# Side-chain swaps in a minibinder against a ferritin-like protein

The target was a ferritin-like domain-containing protein from Nocardioidaceae.

Target sequence: MTPLQALQRTLAGEHAAVYVYGVLGGRVSLSREPELAGLLSTAYVVHRGRRDQLTAMVRAKGGDPVAAEVSYELPNAATTQAQLRSAALVTERRCSATYADMAGSTSRADRRWAVDALTDTAVRELGFGGRPDAYPGVAEL

Starting design: MVEIEDYPYEKNGIKIRIFVVEYNGKVFVAMMNSEGEIHQLRAKNPTEEEMKKVIKLIKEYVKEKER

This is the structural model for those sequences.
């Protein structure tokens, strides 16, 4: 995967994340779940920022930034507050995989960006109640 | 022969380390939590043996650096 292809895949991932967080933010109960609402609002802002940064990075490499789809499939039904938190966690885990792939496919400033994003998303997963699991197939250490 | 890039992070009591490891012509990206456990490891088409070796190399690297 070329550096430009990695940037485009990561940008496509941000488009999906922005859409999902937009939906989750519209469904969260601020009065019942003020902590979750704050986490979702922060994540929405962060992913929009990453989308904009990646758009600029793609253009700087001479590429044409990939457009967002009209809509995306949510990770779950997103009808209960617990489902909203779970959907956010799945979204962050999907982004985490994408940032790791980007870090492996890029170098220098682009790799640093991907590593920083990977780190930030790992911290955010903890906020959504994520628990680090051993990578599948590595239990034999 | 083995290149390891180490990206430590520590803020507000949270410790995370990202490793980028070039091994066997492949690039592996791993994340280590504050307890020293590797809980994410990615590469393109990795074998199970390669993944086990990379985890061992990271642990040896960390041990040597903390000596």
């Amino acid at each position: 995967m070329t550096p430009l292809q990695a940037l485009q895949r990561t940008l496509a991932g941000e488009h999906a994340a922005v859409y999902v967080y937009g939906v989750l933010g519209g469904r969260v109960s601020l009065s019942r779940e003020p902590e979750l609402a704050g986490l979702l609002s922060t994540a929405y802002v962060v992913h929009r920022g990453r989308r904009d940064q990646l758009t600029a990075m793609v253009r700087a490499k001479g590429g044409d930034p990939v457009a967002a789809e009209v809509s995306y499939e949510l990770p779950n039904a997103a009808t209960t507050q617990a489902q909203l938190r779970s959907a956010a966690l799945v979204t962050e885990r999907r982004c985490s995989a994408t940032y790791a792939d980007m870090a492996g496919s890029t170098s220098r400033a682009d790799r640093r960006w991907a590593v920083d994003a990977l780190t930030d998303t790992a911290v955010r997963e903890l906020g959504f109640g994520g628990r680090p699991d051993a990578y599948p197939g590595v239990a034999e250490l | 022969m083995v290149e390891i890039e180490d990206y430590p992070y520590e803020k507000n009591g949270i410790k995370i380390r990202i490793f980028v490891v070039e091994y066997n012509g492949k690039v592996f990206v791993a994340m280590m939590n504050s307890e020293g456990e590797i809980h994410q490891l990615r590469a393109k088409n990795p074998t199970e043996e390669e993944m086990k070796k990379v985890i061992k190399l990271i642990k040896e690297y960390v041990k040597e650096k903390e000596r």

The 67-residue binder laid a four-stranded sheet across the target's helices. Binder Y7, Y9, I14, I18, V29 and M31 covered a largely nonpolar patch that included target A100, V115, L118, T119 and V123. Binder E5 and R42 formed salt bridges with target R111 and D101, and binder Q40 hydrogen-bonded to target S96.

All structures and outcomes here were computed, and none was confirmed by experiment. Each mutant was made from, and compared with, the best design so far, called the template. Swaps always refer to binder residues.

## 1. Y7V+V27Y+R42K

With Y7V+V27Y+R42K included, the binder was predicted to fall far short of the template. Binder Y7 had rested against target R112 and V115, binder V27 against target G104, and binder R42 had paired with target D101. The mutant could not be placed reliably, and no single swap could be blamed.

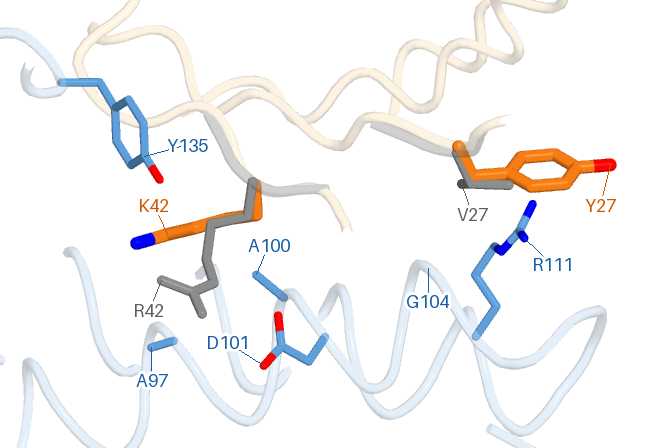
R42K and V27Y laid onto the template pose near target D101 and G104, with old side chains gray, new ones orange and target residues blue. Here and below, any dashes link polar atoms that lie close in one sampled model; the discussion ignores those that don't recur across predictions.

## 2. Y7W

For Y7W, the predicted binding verdict was strongly unfavorable. On strand 1, tryptophan still met target R112 and V115, but binder R42 lost its salt bridge to target D101. The larger ring may have disturbed how the sheet sat.

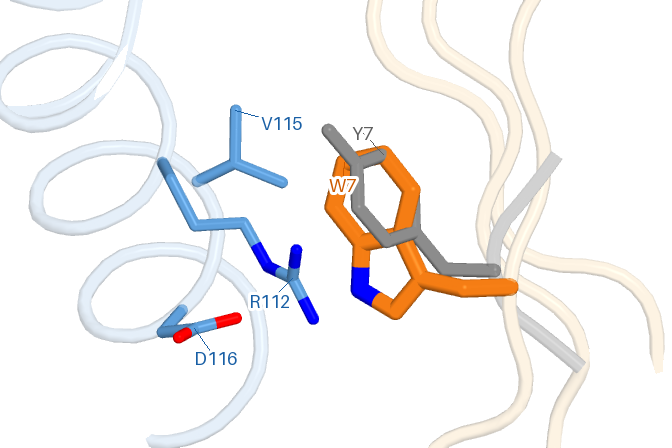
Y7W near target R112 and V115, with the old binder laid onto the new pose.

## 3. I18Q

The model suggested that I18Q left affinity far lower than before. Glutamine on strand 2 still reached target V115 and L118, but the binder shifted, losing its contact with target A103 and its hydrogen bond to target S96. A polar amide probably suited this greasy patch poorly.

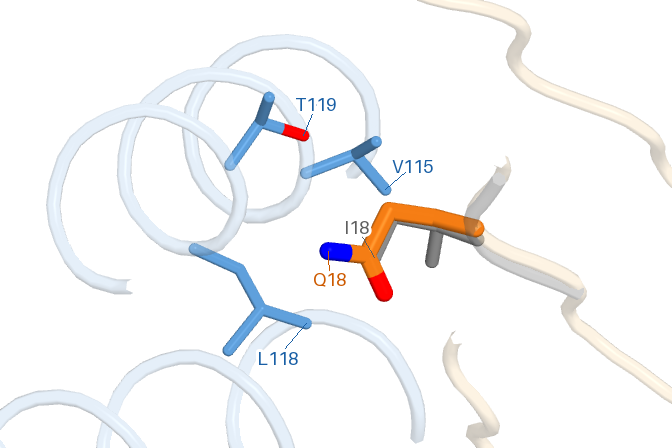
I18Q beside target V115, L118 and T119.

## 4. I38V

The I38V entry read as an equivalent binder in the prediction. Neither side chain at this loop position engaged the target consistently. Binder R42 gained a hydrogen bond to the backbone of target A97, without evident benefit, and the swap was not kept.

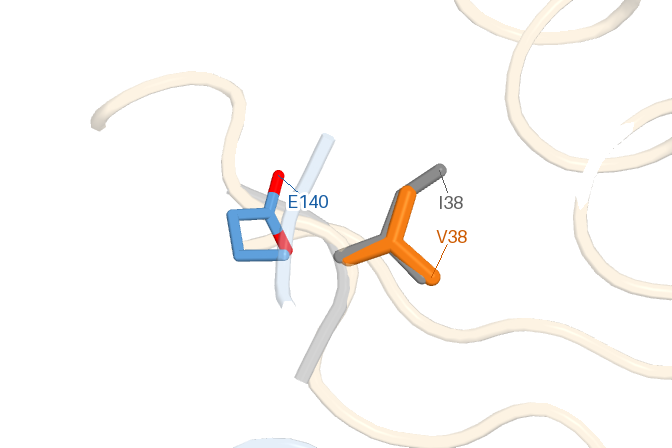
I38V near target E140.

## 5. I55W

Introducing I55W gave looser predicted binding. Binder I55, on the helix, had made no lasting target contact. Tryptophan reached target L141, but binder R42 came away from target A100, so the added bulk may have cost more than it gained.

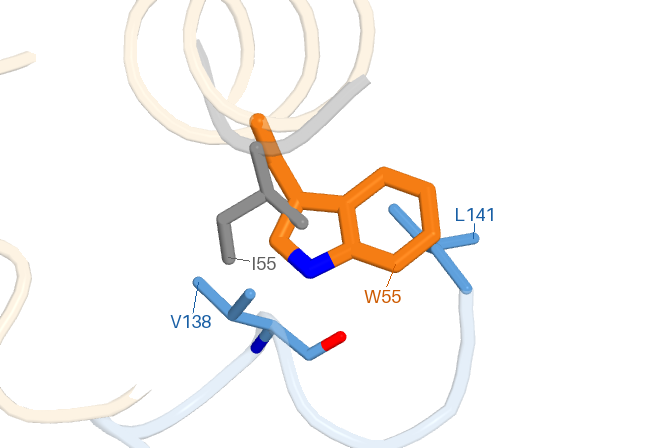
I55W near target V138 and L141.

## 6. L41Y

Logged L41Y, with predicted affinity much worsened. Leucine on strand 4 had stayed clear of the target, whereas tyrosine pressed against target S96 and L118. The binder moved and lost its contact with target A103 and its hydrogen bond to target S96, suggesting that the ring acted as a wedge.

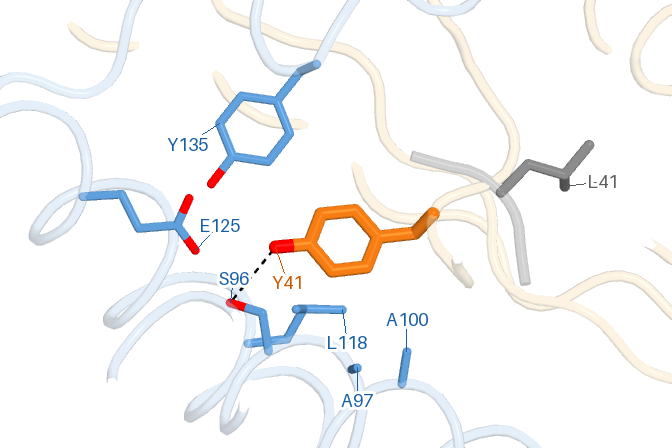
L41Y among target S96, A100, L118 and Y135.

## 7. I16A

Carrying I16A, the binder was expected to underperform the template by a wide margin. Isoleucine on strand 2 had only grazed target T119, A122 and V123, yet the mutant had no dependable placement. Such light contacts hardly explained the loss; the branched side chain may also have supported the sheet.

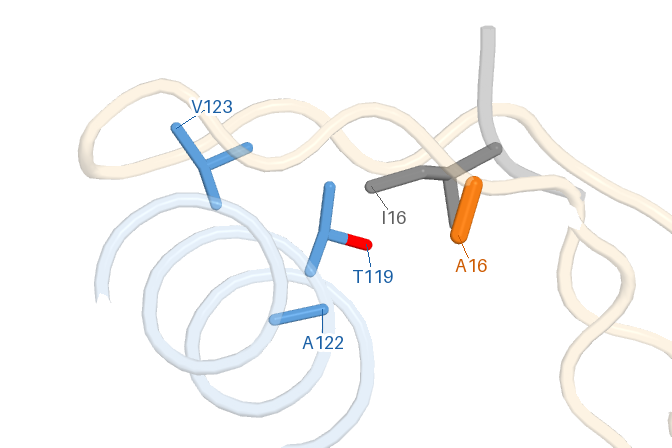
I16A laid onto the template pose near target T119, A122 and V123.

## 8. Y9H

The computed verdict on Y9H was heavily unfavorable. Tyrosine on strand 1 had spanned target T119 and V123, while histidine reached only T119. The smaller, more polar ring probably left the valine poorly covered, and a new hydrogen bond from binder R42 to the target A97 backbone did not compensate.

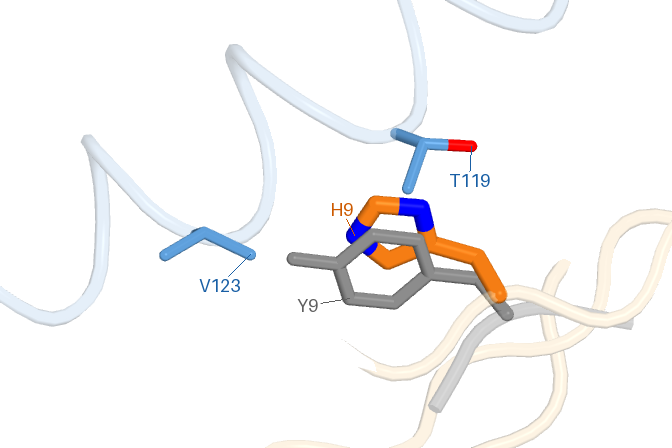
Y9H beside target T119 and V123.

## 9. H39T

According to the model, H39T left affinity higher than before. Histidine on strand 4 had merely brushed target Y135, while threonine settled against target P132. Binder I38 gained a backbone-to-backbone hydrogen bond with target Y135, and binder E37 and I55 met target A134 and Y135, respectively. A compact, β-branched residue probably let this target loop approach. The mutant became the template.

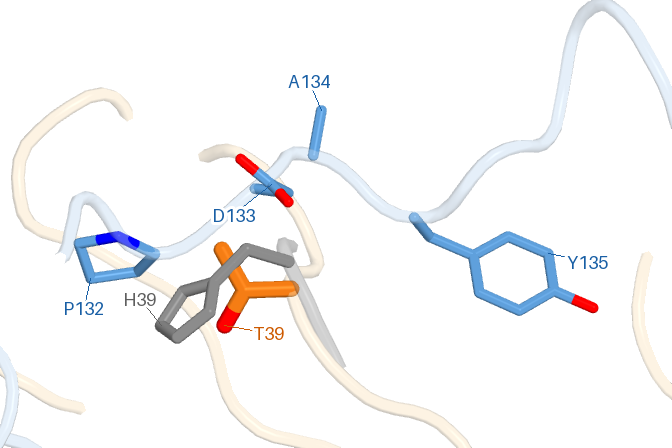
H39T beside target P132, D133, A134 and Y135.

## 10. K52M

The K52M entry was a predicted equivalent binder. Both side chains reached from the binder's helix to target L141, suggesting that an aliphatic stretch served with or without a charge. The template kept its lysine.

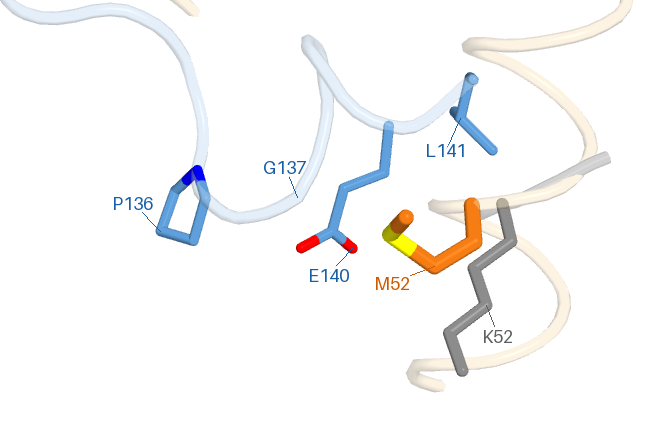
K52M near target E140 and L141.

## 11. I16P+T39R+I55T

Introducing I16P+T39R+I55T loosened modelled binding greatly. Binder P16 retained contact with target A122 and added T119, and binder R39 hydrogen-bonded to the target P132 backbone. However, binder T55 lost target L141 and scarcely reached Y135, and the backbone bond to Y135 disappeared. Proline may also have distorted strand 2, though the effects could not be separated.

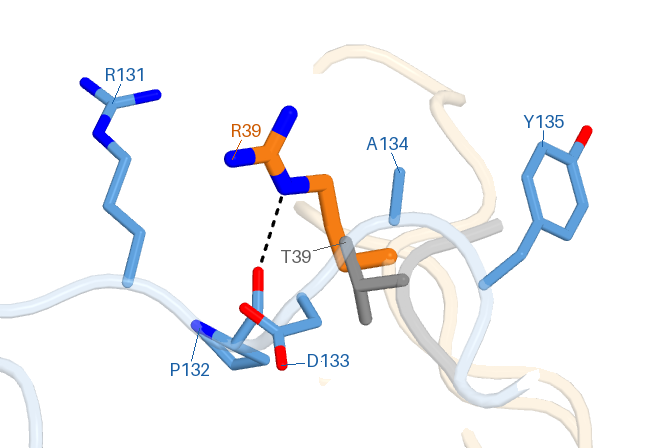
T39R beside target P132, D133, A134 and Y135.

## 12. M1S

Logged M1S, with computed affinity maintained. Neither residue at the binder's N-terminus held onto the target. Binder L41 and I55 lost contact with target Y135 at no apparent cost, and the swap was not adopted.

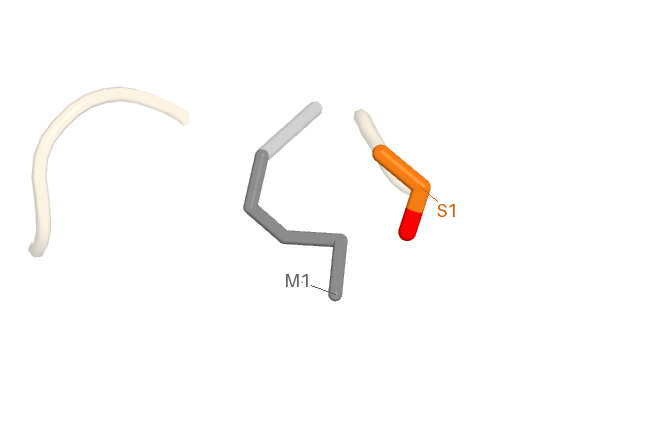
M1S, with no target residue close enough to draw.

## 13. Y7E+I38T+E48D

With Y7E+I38T+E48D in place, the binder was predicted to trail the template badly. No trustworthy pose emerged. Binder Y7 had covered target R112 and V115, binder I38 had held target Y135, and binder E48 had lacked a regular partner. Losing the tyrosine ring was a plausible but unisolated cause.

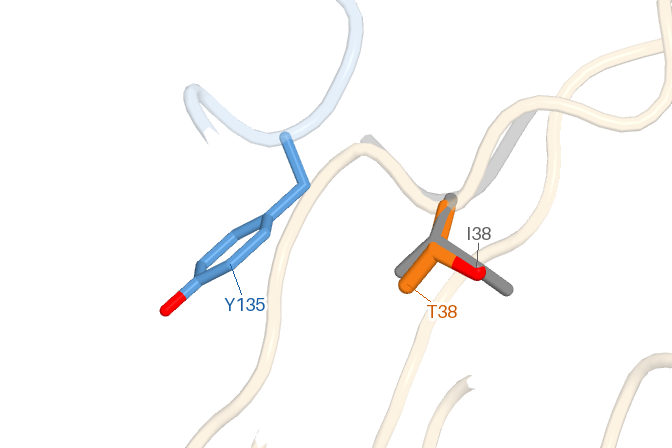
I38T laid onto the template pose near target Y135.

## 14. I38L

For I38L, the modelled verdict was unfavorable. Leucine lost both the side-chain contact and the backbone hydrogen bond that isoleucine had made with target Y135. Valine had been tolerated before those contacts formed, so β-branching may have helped shape this binder loop.

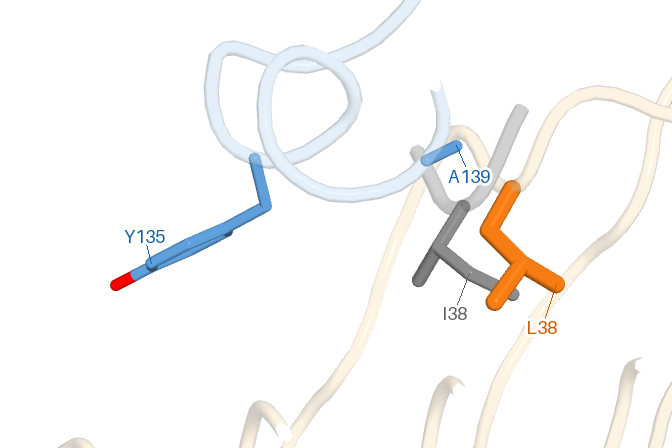
I38L near target Y135 and A139.

## 15. V20T+E37R+Q40N

The model put affinity lower than before with V20T+E37R+Q40N. Binder T20 stayed against target R111, which gained a salt bridge from binder E22. Binder R37 left target A134, and the shorter N40 lost the hydrogen bond to target S96, only skimming target D133. The backbone bond to target Y135 also went. These losses probably outweighed the new bridge.

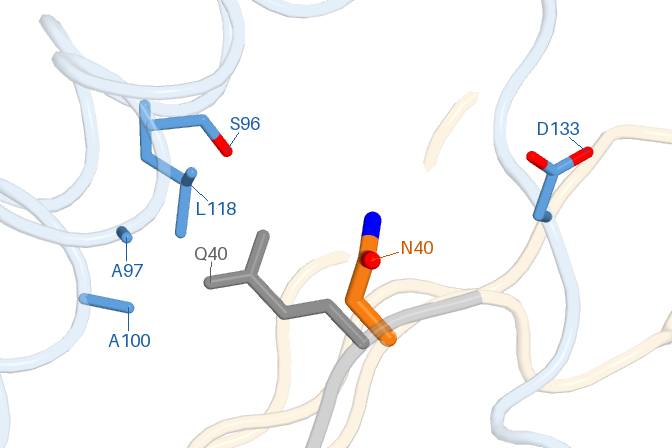
Q40N near target S96, A97 and D133.

## 16. N12D+T39H+R42E

The N12D+T39H+R42E entry was a severely impaired binder in the prediction. Binder loop position 12 remained off the target, and the restored histidine touched target P132 and D133. Binder E42 kept target A100 but lost A97 and the D101 salt bridge. Placing an acid near that aspartate probably hurt, as may undoing H39T.

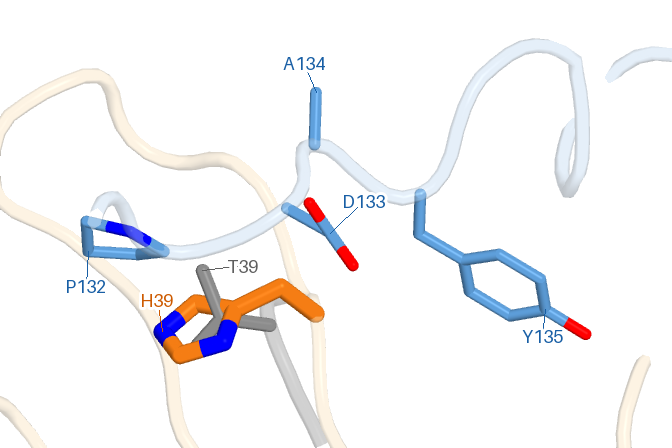
T39H beside target P132, D133, A134 and Y135.

## 17. V27T+M31V+E48K

Introducing V27T+M31V+E48K gave tighter predicted binding. On strand 3, binder T27 stayed against target G104, and V31 kept target L118 while releasing A122. Binder K48 newly reached target L141. The backbone bond with target Y135 passed from binder I38 to T39, binder Q40 met Y135, and binder I16 met target T119. The shorter residue at 31 may have allowed closer seating, but no swap was tested alone. All three entered the template.

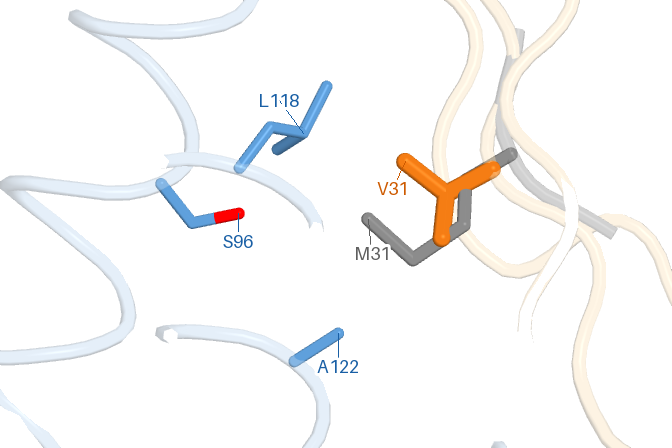
M31V near target S96, L118 and A122.

## 18. E5D+Y7H+R42V

Logged E5D+Y7H+R42V, with expected affinity sharply worsened. The model found no convincing placement. The swaps shortened the binder's partner for target R111, changed the ring over target V115 and removed the charge facing target D101. Any of these could have contributed.

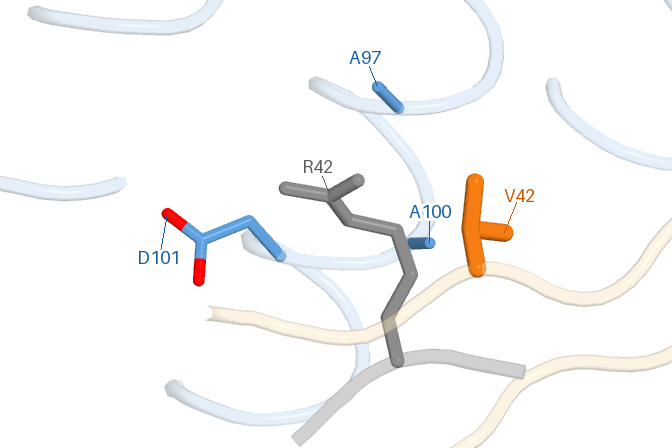
R42V near target A97, A100 and D101.

## 19. T39V

With T39V, the binder was predicted to track the template closely. Valine kept the contact with target P132 and the backbone bond to target Y135, and also touched target D133 and A134. Shape therefore seemed to matter more than the hydroxyl. Threonine was retained.

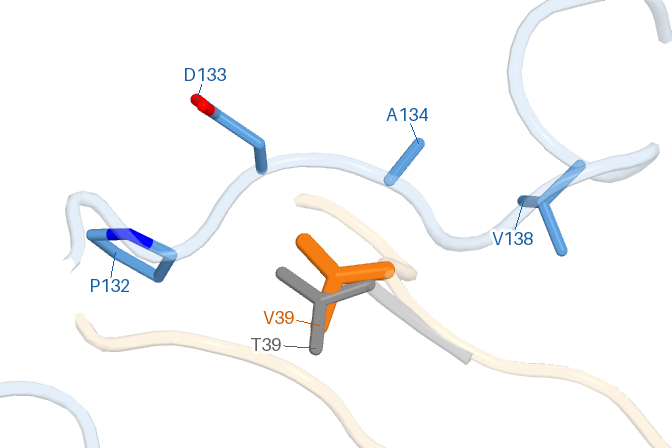
T39V beside target P132, D133 and A134.

## The resulting design

The best design was mutant 17, carrying V27T+M31V+H39T+E48K. It had a confidently modelled interface and was predicted to bind far better than the start.

Final sequence: MVEIEDYPYEKNGIKIRIFVVEYNGKTFVAVMNSEGEITQLRAKNPTKEEMKKVIKLIKEYVKEKER

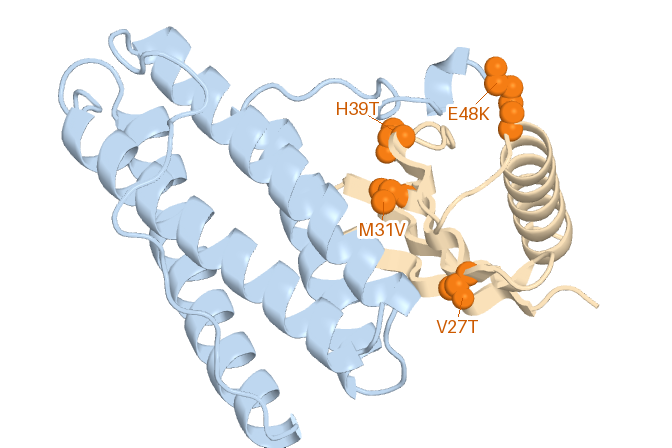
The final complex, with the target pale blue, the binder pale orange and side chains that differ from the start as orange spheres.

## What this target wants

The predictions favored nonpolar cover over target V115, L118, T119, A122 and V123, supplied by tyrosines at binder positions 7 and 9 and isoleucines at 14, 16 and 18. Compact binder residues T27, V29 and V31 faced target G104, A100 and L118. The favored designs also kept binder E5 opposite target R111, R42 opposite D101 and Q40 opposite S96, although these were only altered in combinations.

Near the target's C-terminus, the predictions favored threonine or valine at binder position 39, lying against target P132 with its backbone bonded to target Y135. Binder K48, M51, K52 and I55 offered aliphatic surface to target L141.

The predictions argued against bulky rings at binder positions 41 and 55, tryptophan at 7, histidine at 9, alanine at 16, a polar amide at 18 and leucine at 38. Extra contacts were no guarantee of better predicted binding, particularly when they came with a loss of existing ones.